# Refining a minibinder against a Pseudomonas DUF2441 protein

The target, a DUF2441 domain-containing protein from Pseudomonas: MSDIKEMIVYHAAPIMLGEGGIILPGNWGRMLKRYTDVSAVLLRESILESVRALRFPEKPSRMTSLFAIESLDAAIAYRDSNCPHNLIYELIVDDSDLTIHRGDYSFSMPPGQYLLDGLHQMAEMYWSEQPAEFVELVIPGPGKVMRVVG

The starting design, a minibinder of 93 residues: SNMRYSDFNPEEKEAHEKIVALAKAALENDGDRDLLDAVFDEVLFFRRDHEPTPSFSAYLDVAGNYSIYAGSLGKEMAREAMEQLKEIQERIL

Predicted complex (target, then binder):
């Protein structure tokens, strides 16, 4: 019986990545720290992190994580809708010592809410609820590039 | 879309020279994170302060993607990514 806990996940990236290479977590957080103007995305991410830090500190931070999708079909759908020129890479992640979060990347808000209230409610749901359709993995660890798959 | 250096205006050529110099420095320093961030900053600040032509906008996307992603790669892959950017920079001349 193997004690190794490895998972196969799918990652969309805009550049050519070599087989066997390592992707480190935290790229999104590095991008966010470099925003130079007002951004709805930066506001959303700030609230997501604030709610996580206050109420769900055991969950991995989006600022220091790698993002991936559990199935190839879902990764293709994500890529075609959000970043159609990216390639999809199969990664292996050693999750033996990782807490991985499954989040709803639709970022849906209840209707009829002021923006800040809606974002706080969305963030609470993101960290506390099981997503059904638009599932992303928040992985606080590296992934090894195995191959281009799409 | 076509990335051709001859299509860049004078401001874009100046920014391109800075990006090339920083990318070269990052490659020579094993993908140093601060130098990769400096490349990405040049892309961001140009887009903030100017309206890039289509040719330069395509180049900024490439330079931005390579620099930000290389900072999230292990040393060997970061070097390979910046070599790819160098090759692209040479091809567009």
């Amino acid at each position: 019986m193997s004690d190794i806990k490895e998972m196969i996940v799918y990652h969309a990236a805009p550049i050519m990545l070599g087989e066997g290479g390592i992707i480190l977590p935290g790229n999104w957080g590095r991008m966010l720290k470099r925003y130079t103007d007002v951004s709805a995305v930066l506001l959303r991410e700030s609230i997501l992190e604030s709610v996580r830090a206050l109420r769900f500190p055991e969950k991995p931070s989006r600022m220091t994580s790698l993002f991936a999708i559990e199935s190839l079909d879902a990764a293709i759908a994500y890529r075609d809708s959000n970043c159609p020129h990216n390639l999809i890479y199969e990664l292996i992640v050693d999750d033996s010592d990782l807490t991985i979060h499954r989040g709803d990347y639709s970022f849906s808000m209840p209707p009829g809410q002021y923006l800040l209230d809606g974002l706080h409610q969305m963030a609470e749901m993101y960290w506390s609820e099981q997503p059904a359709e638009f599932v992303e993995l928040v992985i606080p660890g590296p992934g090894k590039v195995m191959r281009v798959v799409g | 879309s076509n990335m051709r250096y001859s299509d860049f205006n004078p401001e874009e050529k100046e920014a391109h020279e800075k990006i090339v110099a920083l990318a070269k420095a990052a490659l020579e320093n094993d993908g140093d994170r601060d130098l990769l961030d400096a490349v990405f900053d040049e892309v961001l600040f140009f887009r903030r302060d100017h309206e890039p032509t289509p040719s330069f906008s395509a180049y900024l996307d490439v330079a931005g993607n390579y620099s930000i992603y290389a900072g999230s790669l292990g040393k060997e892959m970061a070097r390979e990514a910046m070599e790819q950017l160098k090759e692209i920079q040479e091809r567009i001349l």

The site on the target has a largely nonpolar patch formed by Pro14, Ile15 and Leu17, a strand edge around Ile22 and Leu24 that offers backbone hydrogen bonds, and a helix bearing the positively charged Arg30 and Arg34. The binder faces the arginines with helix 2, covers the nonpolar patch with helix 3, and meets the strand edge where helix 3 ends and a loop leads into helix 4.

All structures and outcomes here are a model's predictions, plausible but not checked by experiment. Each variant is built on, and compared with, the best design so far, called the template.

1. P10E swaps a proline in the binder's helix 1 that has no lasting contact with the target. Predicted affinity is essentially unchanged, and the starting design remains the template. The glutamate makes no steady contact either, so the position probably lies too far from the site for its charge to matter.

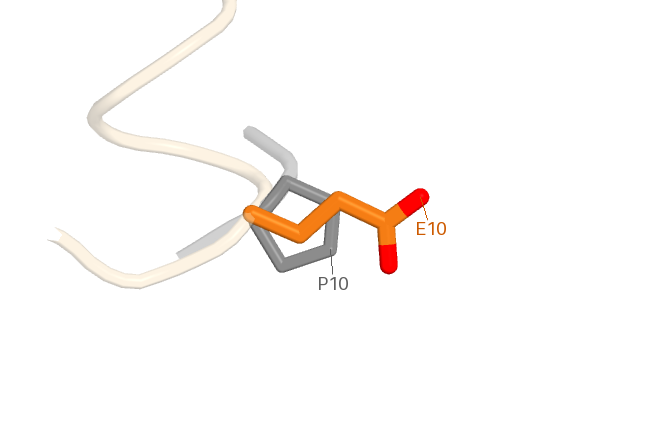
Close-up of P10E, with the old side chain gray and the new one orange; target residues, blue in close-ups, are too distant to be drawn here. Each close-up shows one of several predicted models, with close polar atoms joined by dashes; some don't hold up in repeat predictions, and the text doesn't count them.

2. G74D adds a side chain to the binder's loop glycine, whose backbone hydrogen-bonds to that of target Ile22. The calculation favors the swap, and this variant becomes the template. Asp74 keeps the backbone pairing, adds a side-chain hydrogen bond to the Ile22 backbone, and rests against that residue. A short carboxylate is well suited to accepting a bond from an exposed backbone amide, which likely fastens the loop more firmly to the strand edge.

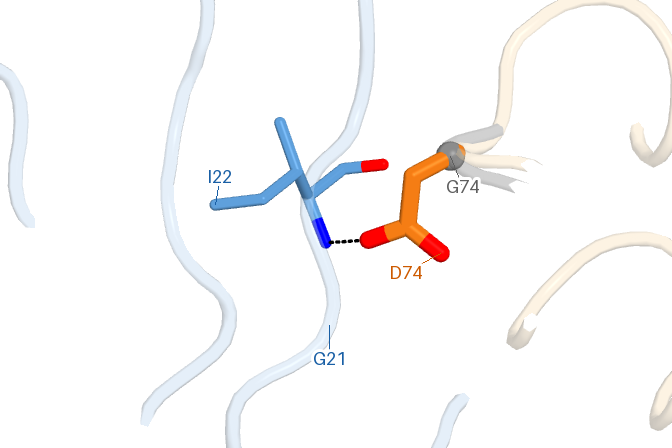
G74D beside target Gly21 and Ile22.

3. D37E+N65S+S72D+D74E spans the interface. In the template, binder Asp37 forms salt bridges with target Arg30 and Arg34, Asn65 lies against target Pro14, Ser72 hydrogen-bonds to target Asn27 and the Leu24 backbone, and Asp74 holds target Ile22. Predicted affinity decreases, so the template stands. Ser65 still meets Pro14, and Asp72 gains a salt bridge to Arg30 and a bond to the Asn27 backbone. However, Glu37 bridges only to Arg34, Glu74 touches Ile22 and Leu24 without hydrogen bonds, and binder Ile68 loses its backbone bond to Arg30. The longer glutamates may overshoot partners that aspartate reaches neatly, though no single swap can be blamed.

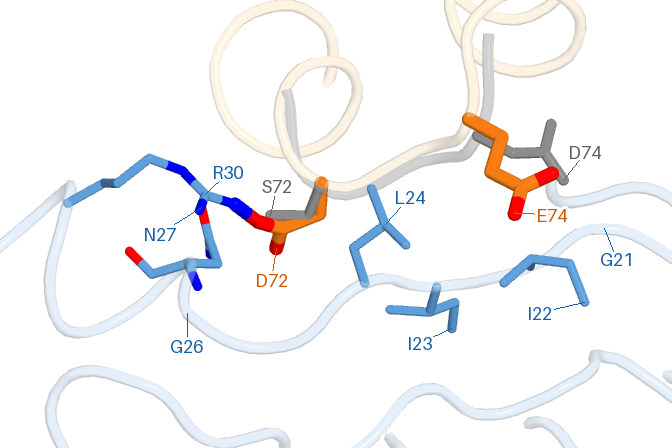
S72D and D74E, with target residues including Ile22, Leu24, Asn27 and Arg30.

4. S6E replaces a serine in a loop near the binder's N terminus, out of steady contact with the target. The calculation shows no real preference, and the swap is not kept. Glu6 also stays clear of the site. Binder Tyr69 stops packing against target His11, apparently at little cost.

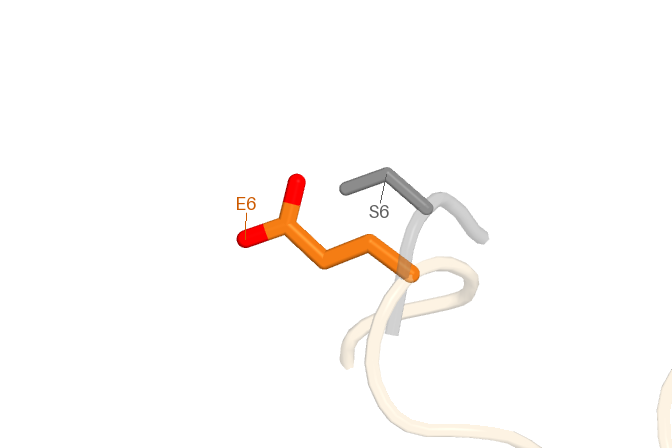
S6E, with no target residue near enough to be shown.

5. R33E+F40G+F45L+A81R alters helices 2 and 4. Binder Arg33 lies against the like-charged target Arg30, Phe40 against target Arg34 and Phe45 against target Thr36, while Ala81 just grazes target Ile15. This variant is strongly disfavored by the calculation and is dropped. The model cannot place the binder reliably, leaving no new contacts to interpret. Glycine could weaken helix 2, and arginine could crowd the nonpolar patch, but the effects cannot be separated.

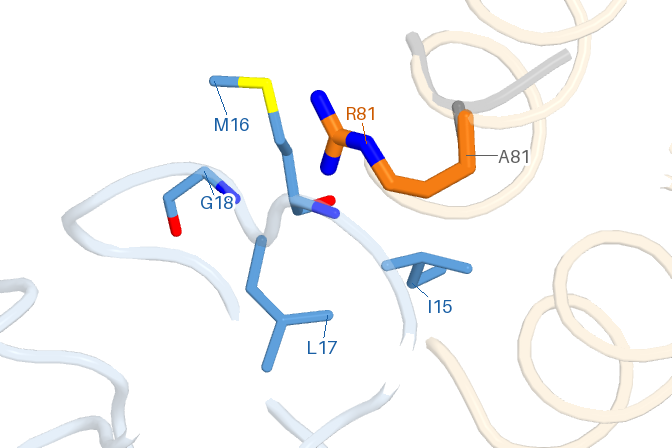
A81R near target Ile15, Met16, Leu17 and Gly18.

6. D37V puts valine in place of the binder's helix 2 aspartate, which pairs with target Arg30 and Arg34. Predicted affinity decreases, and Asp37 stays. Valine still touches Arg34 but cannot form salt bridges. Since this swap comes alone, it suggests that the negative charge matters here and that packing is no substitute.

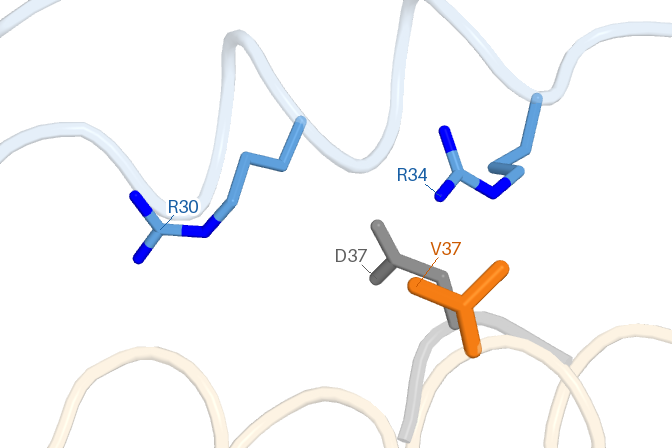
D37V with target Arg30 and Arg34.

7. D37F+Y66R+D74S+A81D changes the same arginine-pairing aspartate along with binder Tyr66, which rests on target Ile15, Asp74, which bonds to target Ile22, and Ala81, at the fringe of Ile15. Predicted affinity decreases sharply, and the template is retained. No dependable bound arrangement emerges. Plausibly, the combination removes useful carboxylates while bringing charges up against a nonpolar residue, where shedding their water is costly.

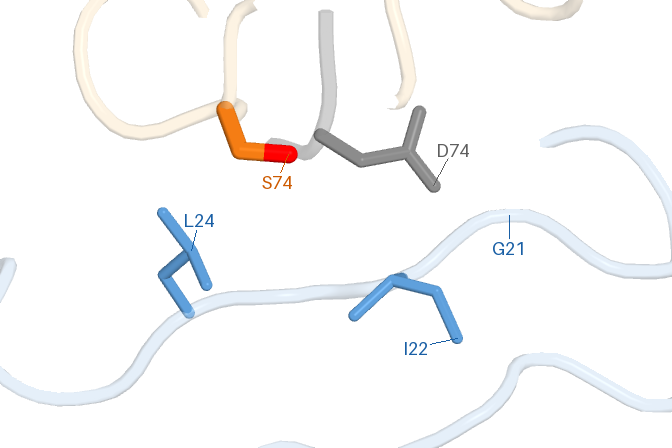
D74S alongside target Gly21, Ile22 and Leu24.

8. Q84A shortens a glutamine in the binder's helix 4 that only brushes target Met16. The calculation disfavors the swap, so Gln84 remains. Ala84 has no persistent contact. Elsewhere, binder Phe40 gains packing against target Met31, while Tyr69 loses it against target His11 and Leu17. The binder may settle a little differently, but the faint original contact does not readily explain the result.

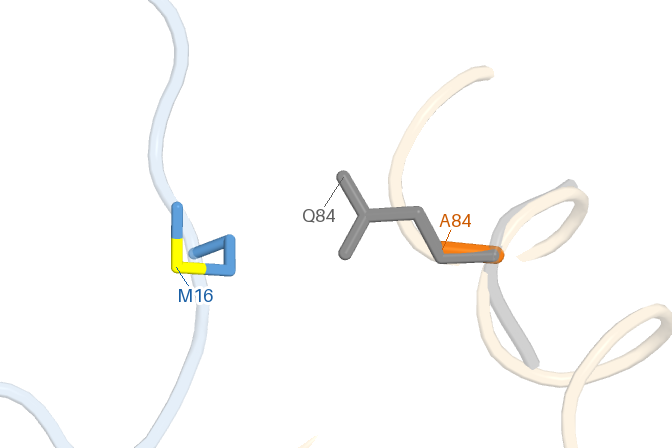
Q84A next to target Met16.

9. D37H places histidine where the binder's aspartate bridges target Arg30 and Arg34. The variant is disfavored by the calculation and set aside. His37 touches and hydrogen-bonds to Arg34, but the salt bridges are gone. The backbone bond to Arg30 shifts from binder Ile68 to Gly71, and Tyr69 no longer leans on target His11. A mostly neutral ring seems unable to replace a carboxylate between the arginines.

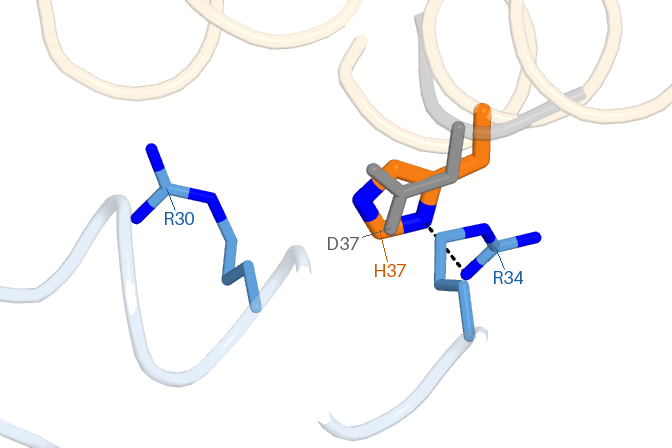
D37H with target Arg30 and Arg34.

10. A25E+G31V+F40Y+N65D combines swaps at binder Ala25 and Gly31, both off the interface, with swaps at Phe40, which lies against target Arg34, and Asn65, which lies against target Pro14. Predicted affinity increases, and all four enter the template. Tyr40 and Asp65 keep their predecessors' partners, while Glu25 and Val31 make no steady contact. The contacts therefore leave the gain unexplained. Extra negative charge may suit the arginine-bearing site, but no individual swap can take the credit.

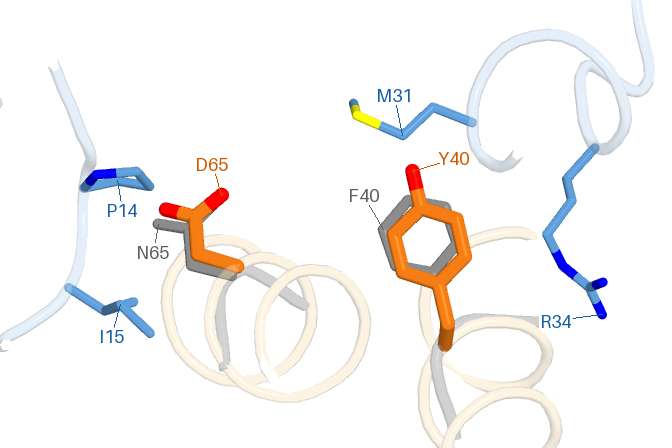
N65D and F40Y with target Pro14, Ile15, Met31 and Arg34.

11. R33Y+D65A+S72K+L73M replaces binder Arg33, beside target Arg30, and Asp65, on target Pro14. It also replaces Ser72, now hydrogen-bonded to target Asn27, Arg30 and the Leu24 backbone, and Leu73, which nestles against target Leu17 and Ile23. The calculation strongly disfavors this set, and none of it is kept. Tyr33 loses touch with the target, while Ala65 still meets Pro14. Lys72 keeps the backbone pairing, stretches along target Leu24 to Asn27 and Arg30, and trades serine's side-chain bonds for one to the Pro25 backbone. Binder Ile68 gains a backbone bond to Asn27, but Met73 only skims the surface. A poorer fit at the strand edge is one likely cause, despite the new contacts.

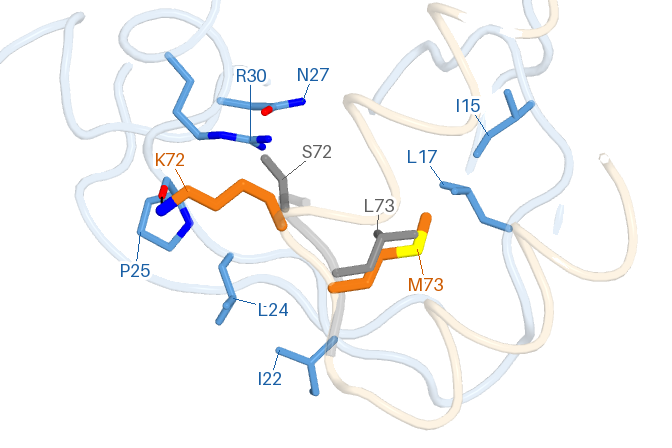
S72K and L73M among target residues including Leu17, Ile22, Leu24, Pro25 and Asn27.

12. R33K+L44R+Y66L+Y69T involves binder Arg33 and Leu44, which touch target Arg30 and Arg34 respectively, and two helix 3 tyrosines. Tyr66 sits on target Ile15, while Tyr69 covers target Ala13, Pro14 and Ile15 and hydrogen-bonds to His11. Predicted affinity decreases, leaving the template as it is. Lys33 and Leu66 keep the old packing partners, but Arg44 makes only glancing contact and Thr69 reaches Ile15 alone. Binder Ser72 also loses its bond to target Asn27. Threonine is probably too short to do the tyrosine's work, and an arginine near target Arg34 may add repulsion.

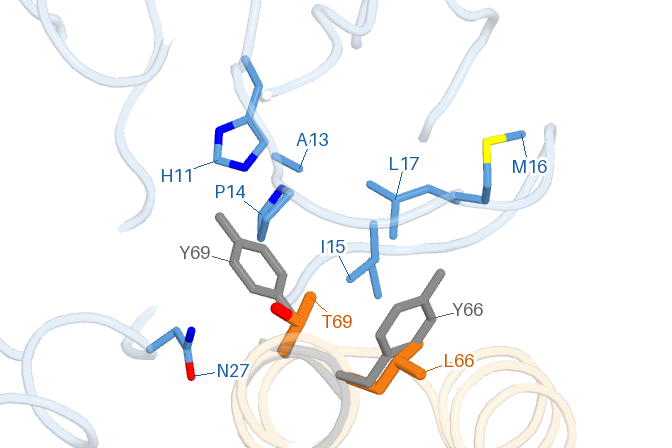
Y69T and Y66L, with target residues including His11, Ala13, Pro14 and Ile15.

13. Q84R swaps the binder glutamine at the edge of target Met16 for arginine. Predicted affinity holds about level, and the template keeps Gln84. Arg84 touches Met16 just as lightly. Taken with the alanine variant, this suggests that a long side chain is useful here, whether neutral or positive.

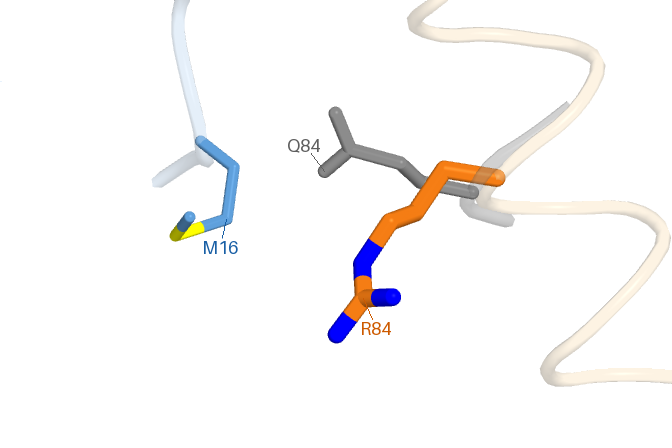
Q84R next to target Met16.

14. D65K reverses the charge of the binder residue lying against target Pro14. The calculation is indifferent, so Asp65 stays. Lys65 contacts both Pro14 and Ile15, while binder Ser72 gives up its hydrogen bond to target Asn27. Charge at position 65 seems to matter little, a further reason not to credit the tenth variant's gain to N65D alone.

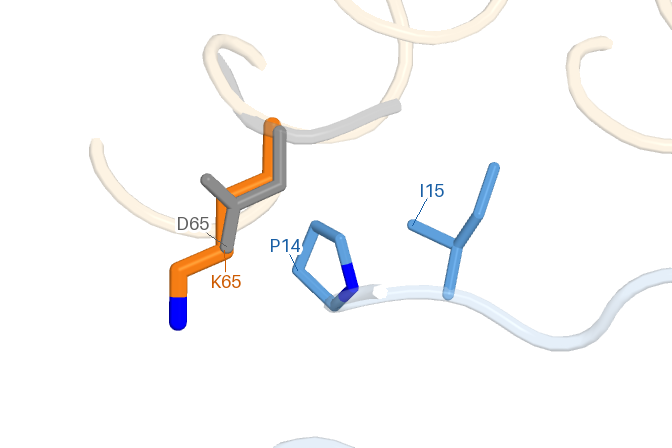
D65K with target Pro14 and Ile15.

15. D37W+L44D+Y66W+G71Q changes binder Asp37, partner of both target arginines, Leu44 on target Arg34, Tyr66 on target Ile15, and Gly71, which scarcely reaches target Arg30. Predicted affinity decreases steeply, and the variant is discarded. Trp37 lies against both arginines without salt bridges, and Asp44 has no steady contact. Trp66 still meets Ile15, and Gln71 remains marginal. Binder Tyr40 and Phe45 part from target Arg34 and Thr36, and Ile68 loses its backbone bond to Arg30. Together, the swaps appear to loosen the hold of helix 2.

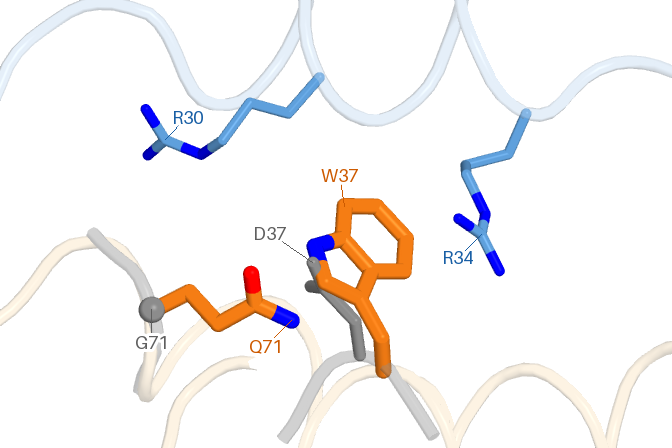
D37W and G71Q with target Arg30 and Arg34.

16. M77A trims a methionine in the binder's helix 4 that lies against target Leu17, Gly21 and Ile22. The swap is favored by the calculation and joins the template. Ala77 only grazes Gly21 and Ile22, so added contact is not the explanation. Methionine may crowd the neighboring loop as it pairs with the strand, or alanine may help by stabilizing the helix and leaving no flexible side chain to immobilize.

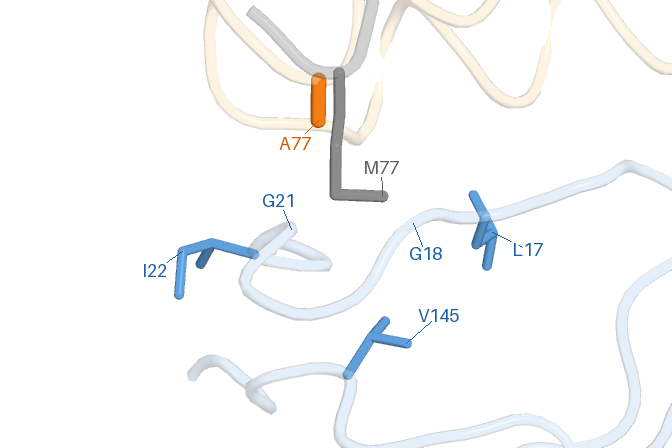
M77A with target Leu17, Gly18, Gly21, Ile22 and Val145.

The best design overall carries A25E+G31V+F40Y+N65D+G74D+M77A. Its predicted affinity is far higher than that of the starting design, and its interface is modelled with confidence.

The final sequence: SNMRYSDFNPEEKEAHEKIVALAKEALENDVDRDLLDAVYDEVLFFRRDHEPTPSFSAYLDVAGDYSIYAGSLDKEAAREAMEQLKEIQERIL

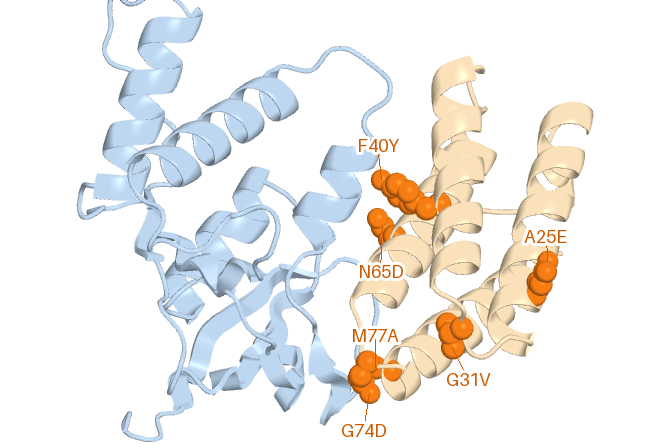
The whole final complex, with the target pale blue, the binder pale orange and the side chains that differ from the start shown as orange spheres.

Opposite the target's Arg30 and Arg34, the predictions favor an acidic face on helix 2. Binder Asp37 bridges both arginines and Asp41 bridges Arg34, while Tyr40, Leu44, Phe45 and Arg48 pack around target Arg34 and Thr36. Aspartate is the preferred residue at 37: valine and histidine each lower predicted affinity, and glutamate and the large aromatics appear only in disfavored combinations.

Over the target's nonpolar patch, the favored designs keep binder Tyr66 and Leu73, along with Tyr69, which combines ring packing with a hydrogen bond to target His11. Binder position 65 tolerates either charge. Position 84 does better with a long polar side chain than with alanine, and in the final model Gln84 bonds to the backbone of target Met16.

At the strand edge, the predictions favor compact binder residues: serine at 72 and aspartate at 74, which pair with the backbones of target Leu24 and Ile22, and alanine nearby at 77. Longer side chains at 72 and 74, and charges at 44, 66 or 81, look best avoided, although that evidence comes only from variants with several swaps.